The binder covered a patch made mostly of loops on a carboxypeptidase regulatory-like domain-containing protein from an Acidobacteriota bacterium. The patch combined prolines, small residues and a methionine with glutamines and exposed backbone. Nothing described here was made or assayed: the structures and the effects on binding are all predictions.

Target sequence: MRDDGGELDGTISSSGQQNSAPGSGSGPRAFVYCVPLPESAGQFQPLVVSEDGKFNAQMMAPGDYRILAFSVQQPNLPYRDAEAMKAYESQGQVVHLSAGQKTTVQLQSVISAE

Starting binder, a 76-residue minibinder: SFRYKYWLEVAEKIFNEFVEFAKKNRDTYDISHDYYYAMQLILQAGKKNGISKKKIRKVFRKYRKEYEKIKKKVEQ

Predicted complex (target, then binder):
């Protein structure tokens, strides 16, 4: 039966060749938010990107998402507010997730939030 | 077994929280993301407690039926 959610495999290009940040071998390099399109009241936890730039999510609701990466967690990301999210409409990658399928995405940049 | 019973209690708590959220919000919002998020948490808890995939799927089929009933009431 295909009643599983969608699966997302992703990588973040270090297109920024940005930093081999100090202590870079020891911590997450980014936090990924899968923002539903259209916006939803849903609960959300960010995905933590591993040292090799990879992230994965399983059991995601089928539908369209804008995949955004930030250098620090964004606990107040207004992902339920379509107007506020217009600030990000040119960033990240839009993907479509289908039940029982794995979708692959590569993000080109990480949004700095300092 | 003990781990299975423990996991079932955790799963029921997680799913009931989704049900309460859905009752309050289903007329205004698409609740599908909250359903799948609850299932993610239940799946992760099952894996951590060594629950077999077969047993997890059986429980998920039960919750899927309940979810579909909740979703159908929204379409009135």
């Amino acid at each position: 039966m295909r009643d599983d959610g969608g699966e997302l495999d992703g990588t973040i290009s270090s297109s920024g060749q940005q930093n081999s940040a100090p202590g870079s071998g020891s911590g997450p390099r980014a936090f990924v938010y899968c923002v539903p399109l259209p916006e939803s009241a849903g609960q959300f936890q960010p995905l933590v990107v591993s040292e090799d730039g990879k992230f994965n999510a399983q059991m995601m609701a089928p539908g369209d998402y804008r995949i955004l990466a930030f250098s620090v967690q964004q606990p107040n990301l207004p992902y339920r507010d379509a107007e506020a999210m217009k600030a990000y409409e040119s960033q990240g990658q839009v993907v479509h997730l289908s039940a029982g399928q794995k979708t692959t995405v590569q993000l080109q940049s990480v949004i700095s939030a300092e | 077994s003990f781990r299975y019973k423990y996991w079932l209690e955790v799963a029921e708590k997680i799913f009931n929280e989704f049900v309460e959220f859905a009752k309050k919000n289903r007329d205004t919002y698409d609740i599908s993301h909250d359903y799948y998020y609850a299932m993610q948490l239940i799946l992760q808890a099952g894996k951590k407690n060594g629950i077999s995939k077969k047993k997890i799927r059986k429980v998920f089929r039960k919750y899927r039926k309940e979810y579909e009933k909740i979703k159908k009431k929204v379409e009135q």

The binder's second helix supplied most of the starting contacts, facing the target's Pro36–Gln45 and Gln58–Tyr65 stretches. A script chose the changes, each made to the best design so far and compared with it.

Asp34→Glu, in the binder's second helix, left predicted affinity about the same and was not kept. Aspartate had rested on target Gly42 and hydrogen-bonded to the backbone of Gln43. The longer glutamate bonded to the Gly42 backbone instead, apparently an even trade.

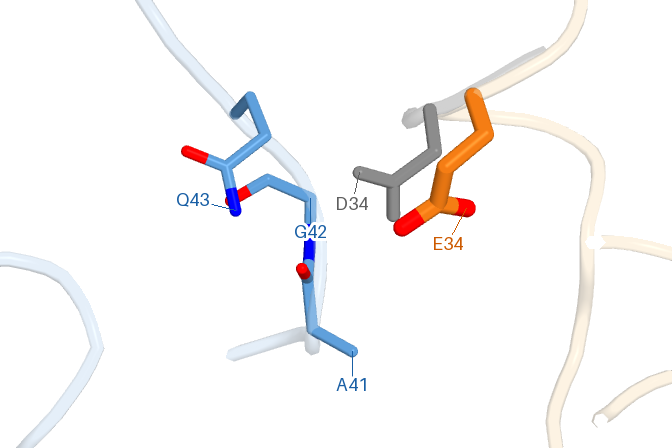
Asp34→Glu beside target Ala41, Gly42 and Gln43, with the old side chain gray, the new one orange and target residues blue. Each close-up shows one of several predicted models, with close polar atoms joined by dashes; some don't hold up in repeat predictions, and the text doesn't count them.

Tyr36→Phe, on the same helix, made no real difference to the calculation, so tyrosine stayed. Both rings lay against target Gly5 and Met59 through Pro62, and phenylalanine also reached Asp4. The hydroxyl therefore seemed dispensable.

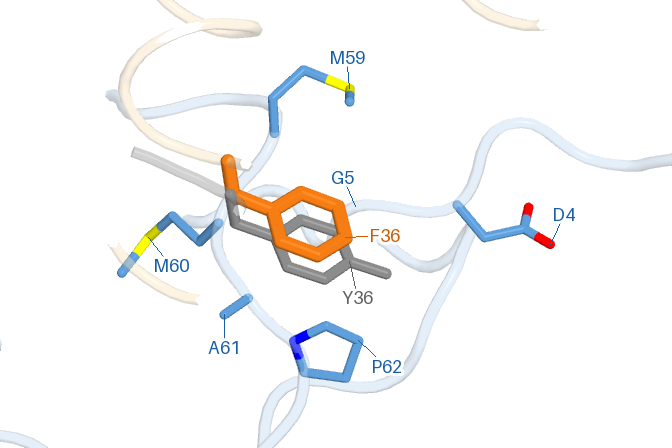
Tyr36→Phe among target Asp4, Gly5 and Met59 through Pro62.

With Met39→Thr, predicted affinity was higher, and the change was carried forward. Methionine had leaned on target Met59 from the second helix, whereas threonine only grazed it. Elsewhere, binder Tyr37 gained contact with target Phe44. The smaller side chain may have let the helix settle differently.

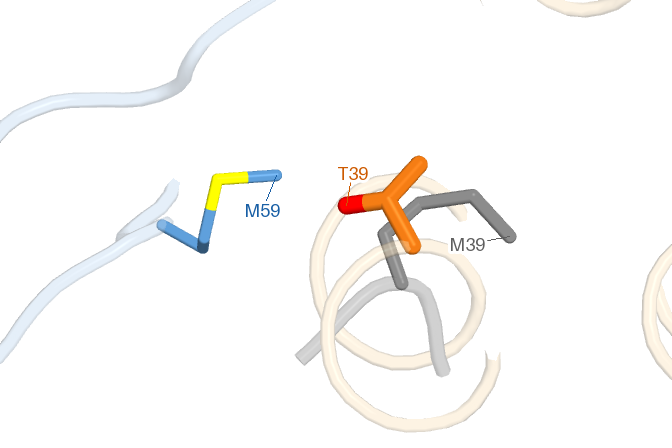
Met39→Thr next to target Met59.

Asp34→Glu, tried again with Thr39 present, was disfavored by the calculation and dropped. Glutamate kept the contact with target Gly42 and the bond to the Gln43 backbone, and added packing against Gln43. Binder His33, however, lost contact with target Ser40, which may have outweighed the gain.

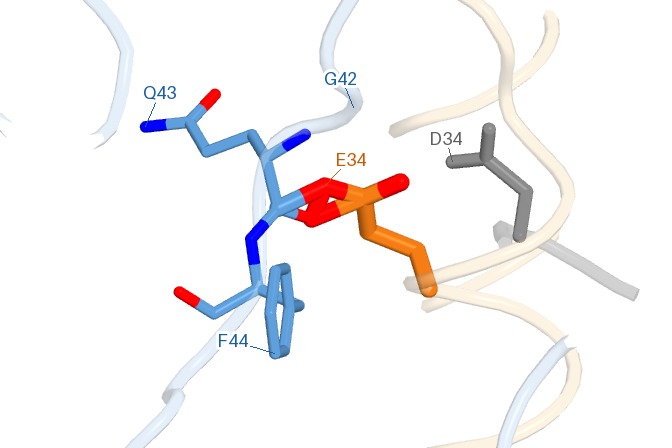
Asp34→Glu with target Gly42, Gln43 and Phe44.

His33→Ala lowered predicted affinity sharply. From the second helix, histidine had touched target Pro36, Ser40, Phe44, Ala61 and Tyr65, bridging both stretches of the site. The variant could not be placed reliably, probably because a methyl group cannot span that space.

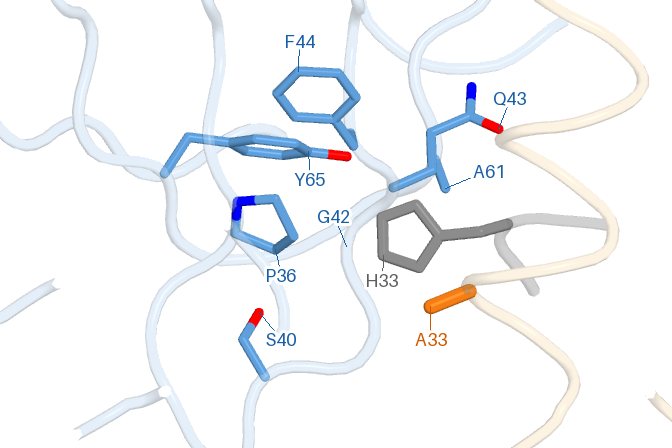
His33→Ala amid target Pro36, Ser40, Phe44, Ala61 and Tyr65.

Leu43→Ile was strongly disfavored by the calculation, and its position on the target became uncertain. Leucine had sat against target Met59. Isoleucine is equally large but branches nearer the backbone, which may have suited that contact or the second helix poorly.

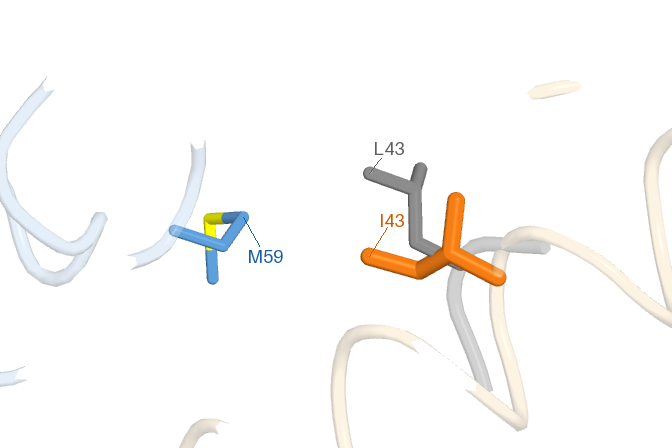
Leu43→Ile beside target Met59.

For Tyr36→Gln, predicted affinity was far lower, with no dependable binding arrangement. Tyrosine had covered target Gly5 and Met59 through Pro62. Since phenylalanine had been tolerated, the likely loss was a flat ring over this largely nonpolar surface.

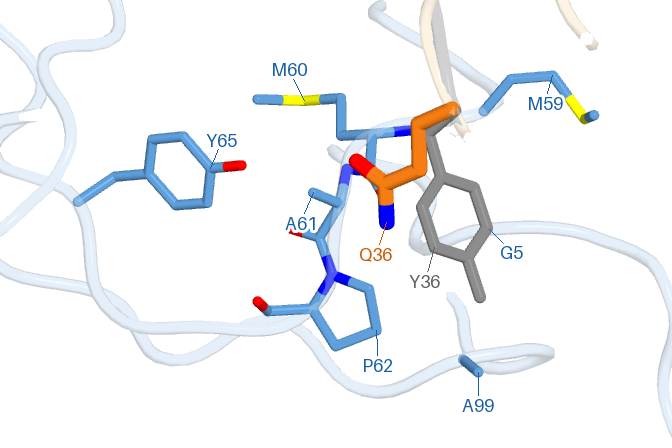
Tyr36→Gln, laid onto the earlier design's pose, with target Gly5 and Met59 through Pro62.

The calculation heavily disfavored Tyr37→Trp. Tyrosine, also on the second helix, had fitted against target Gln43 and Phe44, while the variant found no convincing fit. The larger double ring may have been too bulky for that spot.

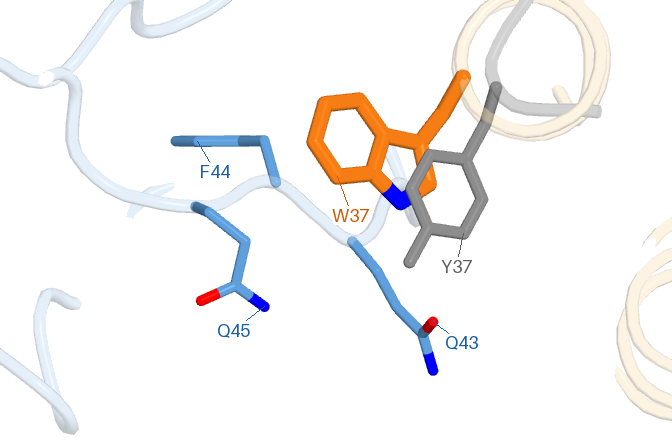
Tyr37→Trp near target Gln43, Phe44 and Gln45.

Arg64→Thr, in the binder's third helix, gave much lower predicted affinity and an unreliable complex. Arginine had made no lasting contact with the target, so the contacts did not explain the result.

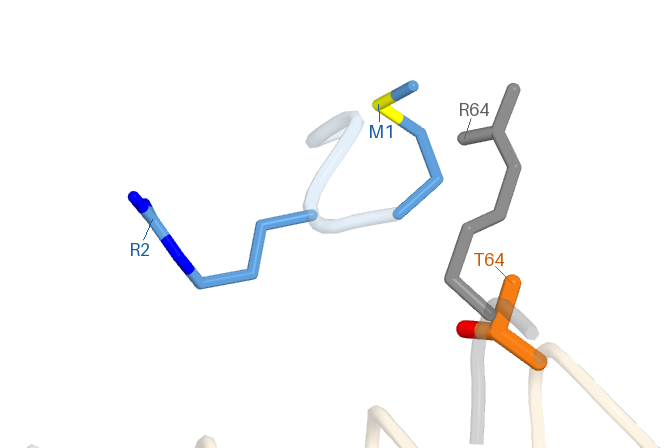
Arg64→Thr near target Met1 and Arg2.

Ser32→Leu was strongly favored by the calculation and joined Thr39 in the best design so far. Serine, in the second helix, had only brushed target Ala61, whereas leucine packed against it, plausibly burying more nonpolar surface. Neighboring contacts shifted too. Binder Tyr29 left target Ala41 for Pro38, hydrogen-bonding to its backbone, and Phe21 of the first helix took up Ala41. Binder His33 lost target Phe44.

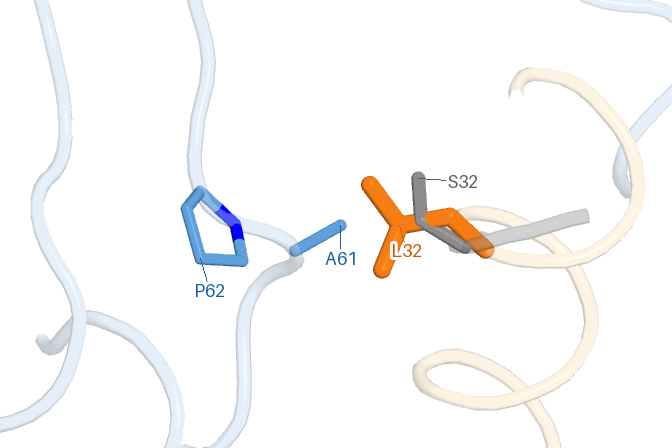
Ser32→Leu beside target Ala61 and Pro62.

Predicted affinity fell steeply with Tyr36→Lys. The ring had been touching target Asp4, Gly5 and Met59 through Pro62, and without it no trustworthy complex emerged. Even with an aspartate nearby, a flexible charged chain seemed as poor a replacement as glutamine.

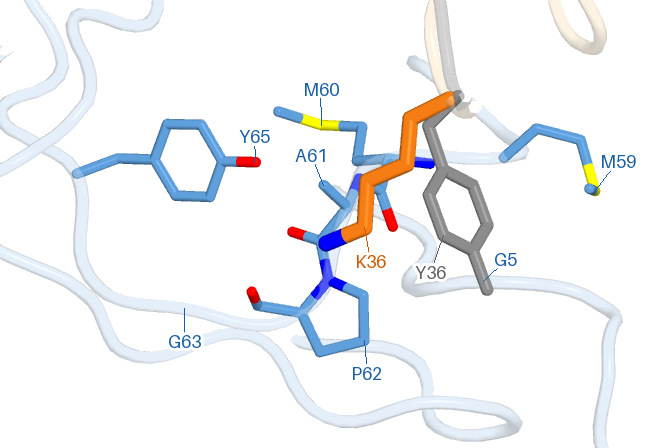
Tyr36→Lys, laid onto the earlier design's pose, with target Gly5 and Met59 through Pro62.

Tyr29→His, in the second helix, left predicted affinity essentially level and was not adopted. Like tyrosine, histidine packed against target Pro38 and Ser40 and hydrogen-bonded to the Pro38 backbone. It added a bond to the Glu39 backbone, while binder Leu43 lost target Gln58. Either polar ring appeared to serve.

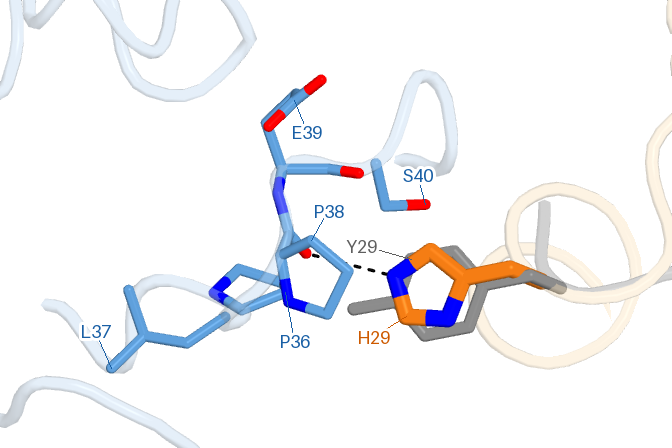
Tyr29→His along target Pro36 through Ser40.

Arg64→Asp was disfavored by a wide margin. Arginine had lacked a stable partner, and aspartate only skimmed target Arg2. Binder Tyr35 and Tyr36 picked up Arg2, and Tyr36 bonded to target Asp4. Meanwhile, binder Leu43 and Lys47 lost target Gln58, and binder Gln44 lost its hydrogen bond to target Gln45. Both replacements at position 64 removed a long, positive side chain, which may help orient the binder near the target's acidic Asp3 and Asp4.

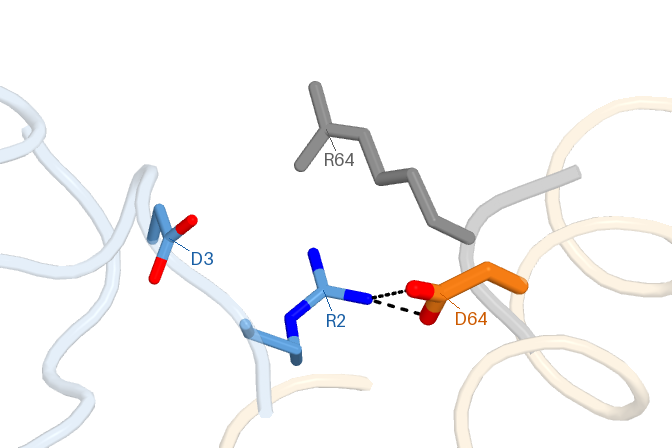
Arg64→Asp near target Arg2 and Asp3.

Asn25→Phe, in the loop before the binder's second helix, brought a large drop in predicted affinity. Asparagine had made only glancing contact with target Ala41, and the variant had no well-defined placement. So little contact explained little, though a bulky ring might have disturbed the loop.

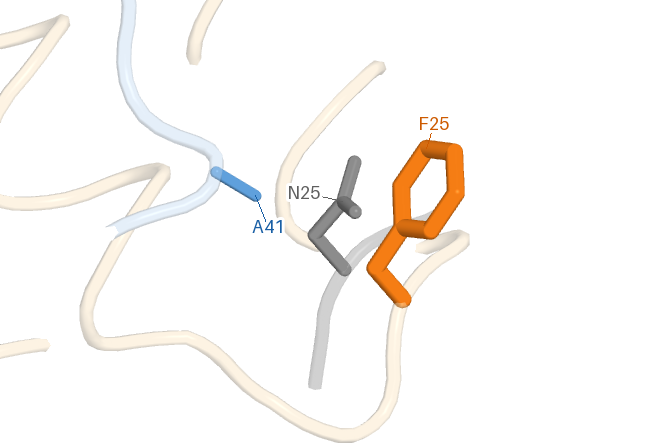
Asn25→Phe, laid onto the earlier design's pose, near target Ala41.

With Tyr29→Ser, predicted affinity was lower. Serine barely reached target Ser40 and gave up both the packing and the backbone bond at Pro38, while binder Phe21 lost target Gly42. A hydroxyl on so short a side chain presumably could not bridge the gap.

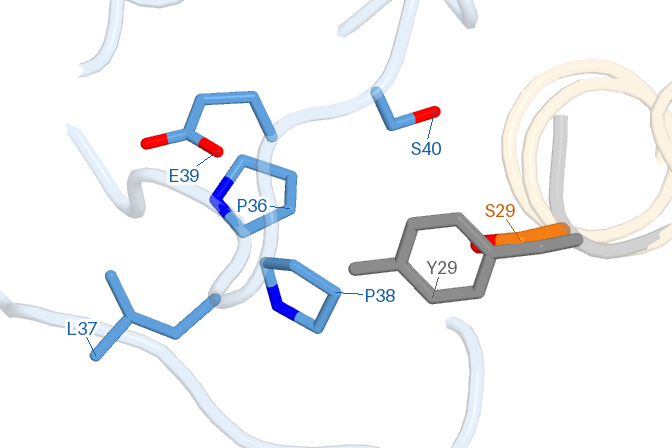
Tyr29→Ser along target Pro36 through Ser40.

Tyr29→Phe was very much disfavored by the calculation. The ring still met target Pro38 and Ser40, but the hydrogen bond to the Pro38 backbone disappeared, and binder Leu43 lost target Gln58. Together with histidine and serine, this suggested a need for a ring able to donate a hydrogen bond. The contacts did not show why phenylalanine cost more than serine.

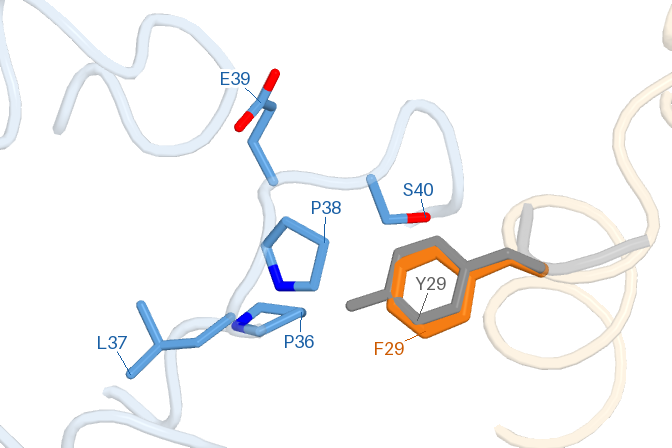
Tyr29→Phe along target Pro36 through Ser40.

Asp34→Glu, now made with both Leu32 and Thr39 present, raised predicted affinity and was kept. Aspartate in this design already hydrogen-bonded to the backbone and side chain of target Gln43. Glutamate preserved both bonds and added packing against that residue. The same change had earlier been neutral and then unfavorable, so its value seemed to depend on how the helix was seated.

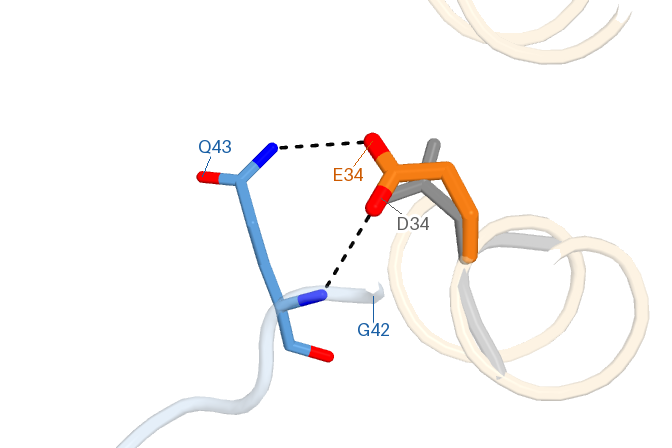
Asp34→Glu with target Gly42 and Gln43.

Under Tyr37→Asp, predicted affinity was much lower. Tyrosine had lain along target Gln43, Phe44 and Gln45, whereas aspartate offered only a hydrogen bond to the Gln43 backbone. Binder Glu34 lost its bond to the Gln43 side chain, and binder Phe21 and Asp30 lost packing on target Gly42 and Ser40, respectively. With tryptophan also disfavored, the site seemed to suit a ring of tyrosine's size.

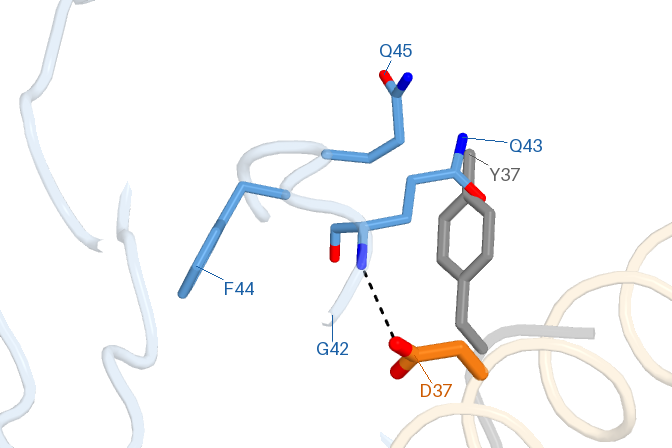
Tyr37→Asp beside target Gly42 through Gln45.

His33→Lys was sharply disfavored by the calculation. Histidine had nestled among target Pro36, Ser40, Ala61 and Tyr65, and the variant could not be positioned with confidence. Neither lysine's length nor alanine's small size appeared to substitute for the compact ring.

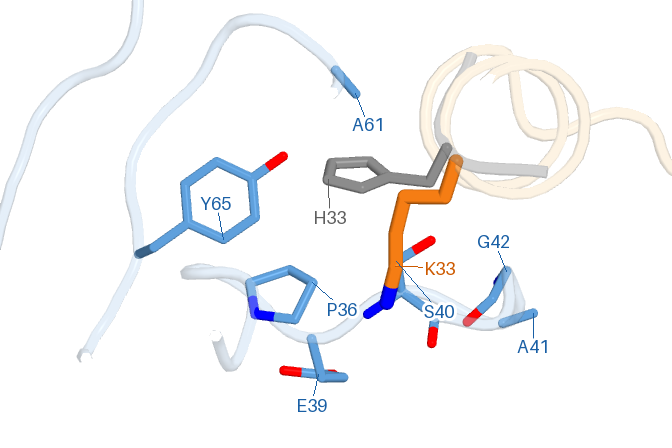
His33→Lys, laid onto the earlier design's pose, with target Pro36, Ser40, Ala61 and Tyr65.

The best design overall carried Ser32→Leu/Asp34→Glu/Met39→Thr. Its predicted affinity was far higher than that of the start, and its interface was modelled with confidence.

Final binder: SFRYKYWLEVAEKIFNEFVEFAKKNRDTYDILHEYYYATQLILQAGKKNGISKKKIRKVFRKYRKEYEKIKKKVEQ

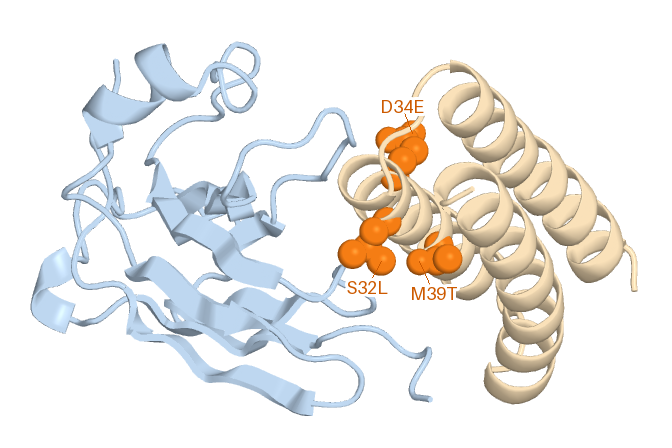
The whole final complex, with the target pale blue, the binder pale orange and the side chains that differ from the start as orange spheres.

The predictions favored an interface carried by rings on the binder's second helix. These were histidine at 33 between target Pro36 and Tyr65, tyrosine or phenylalanine at 36 over target Met59 through Pro62, and tyrosine at 37 along target Gln43 through Gln45. Position 29 did best with tyrosine or histidine, which could both pack on target Pro38 and bond to its backbone.

Around those rings, the calculation preferred leucine at 32 against target Ala61, threonine over methionine at 39, and leucine over isoleucine at 43. Glutamate at 34, facing target Gln43, was favored only once Leu32 was present. Binder Asp30 bonded to target Ser40 and Ala41, and binder Gln40 and Lys47 to target Gln58, though none of these was varied.

The changes to avoid, by these predictions, were replacing the rings with small or flexible side chains, enlarging position 37 to tryptophan, removing the hydrogen-bond donor at 29, and putting phenylalanine at loop position 25. Binder Arg64, which touched target Asp3 in the final complex, was also best left in place despite its sparse contacts.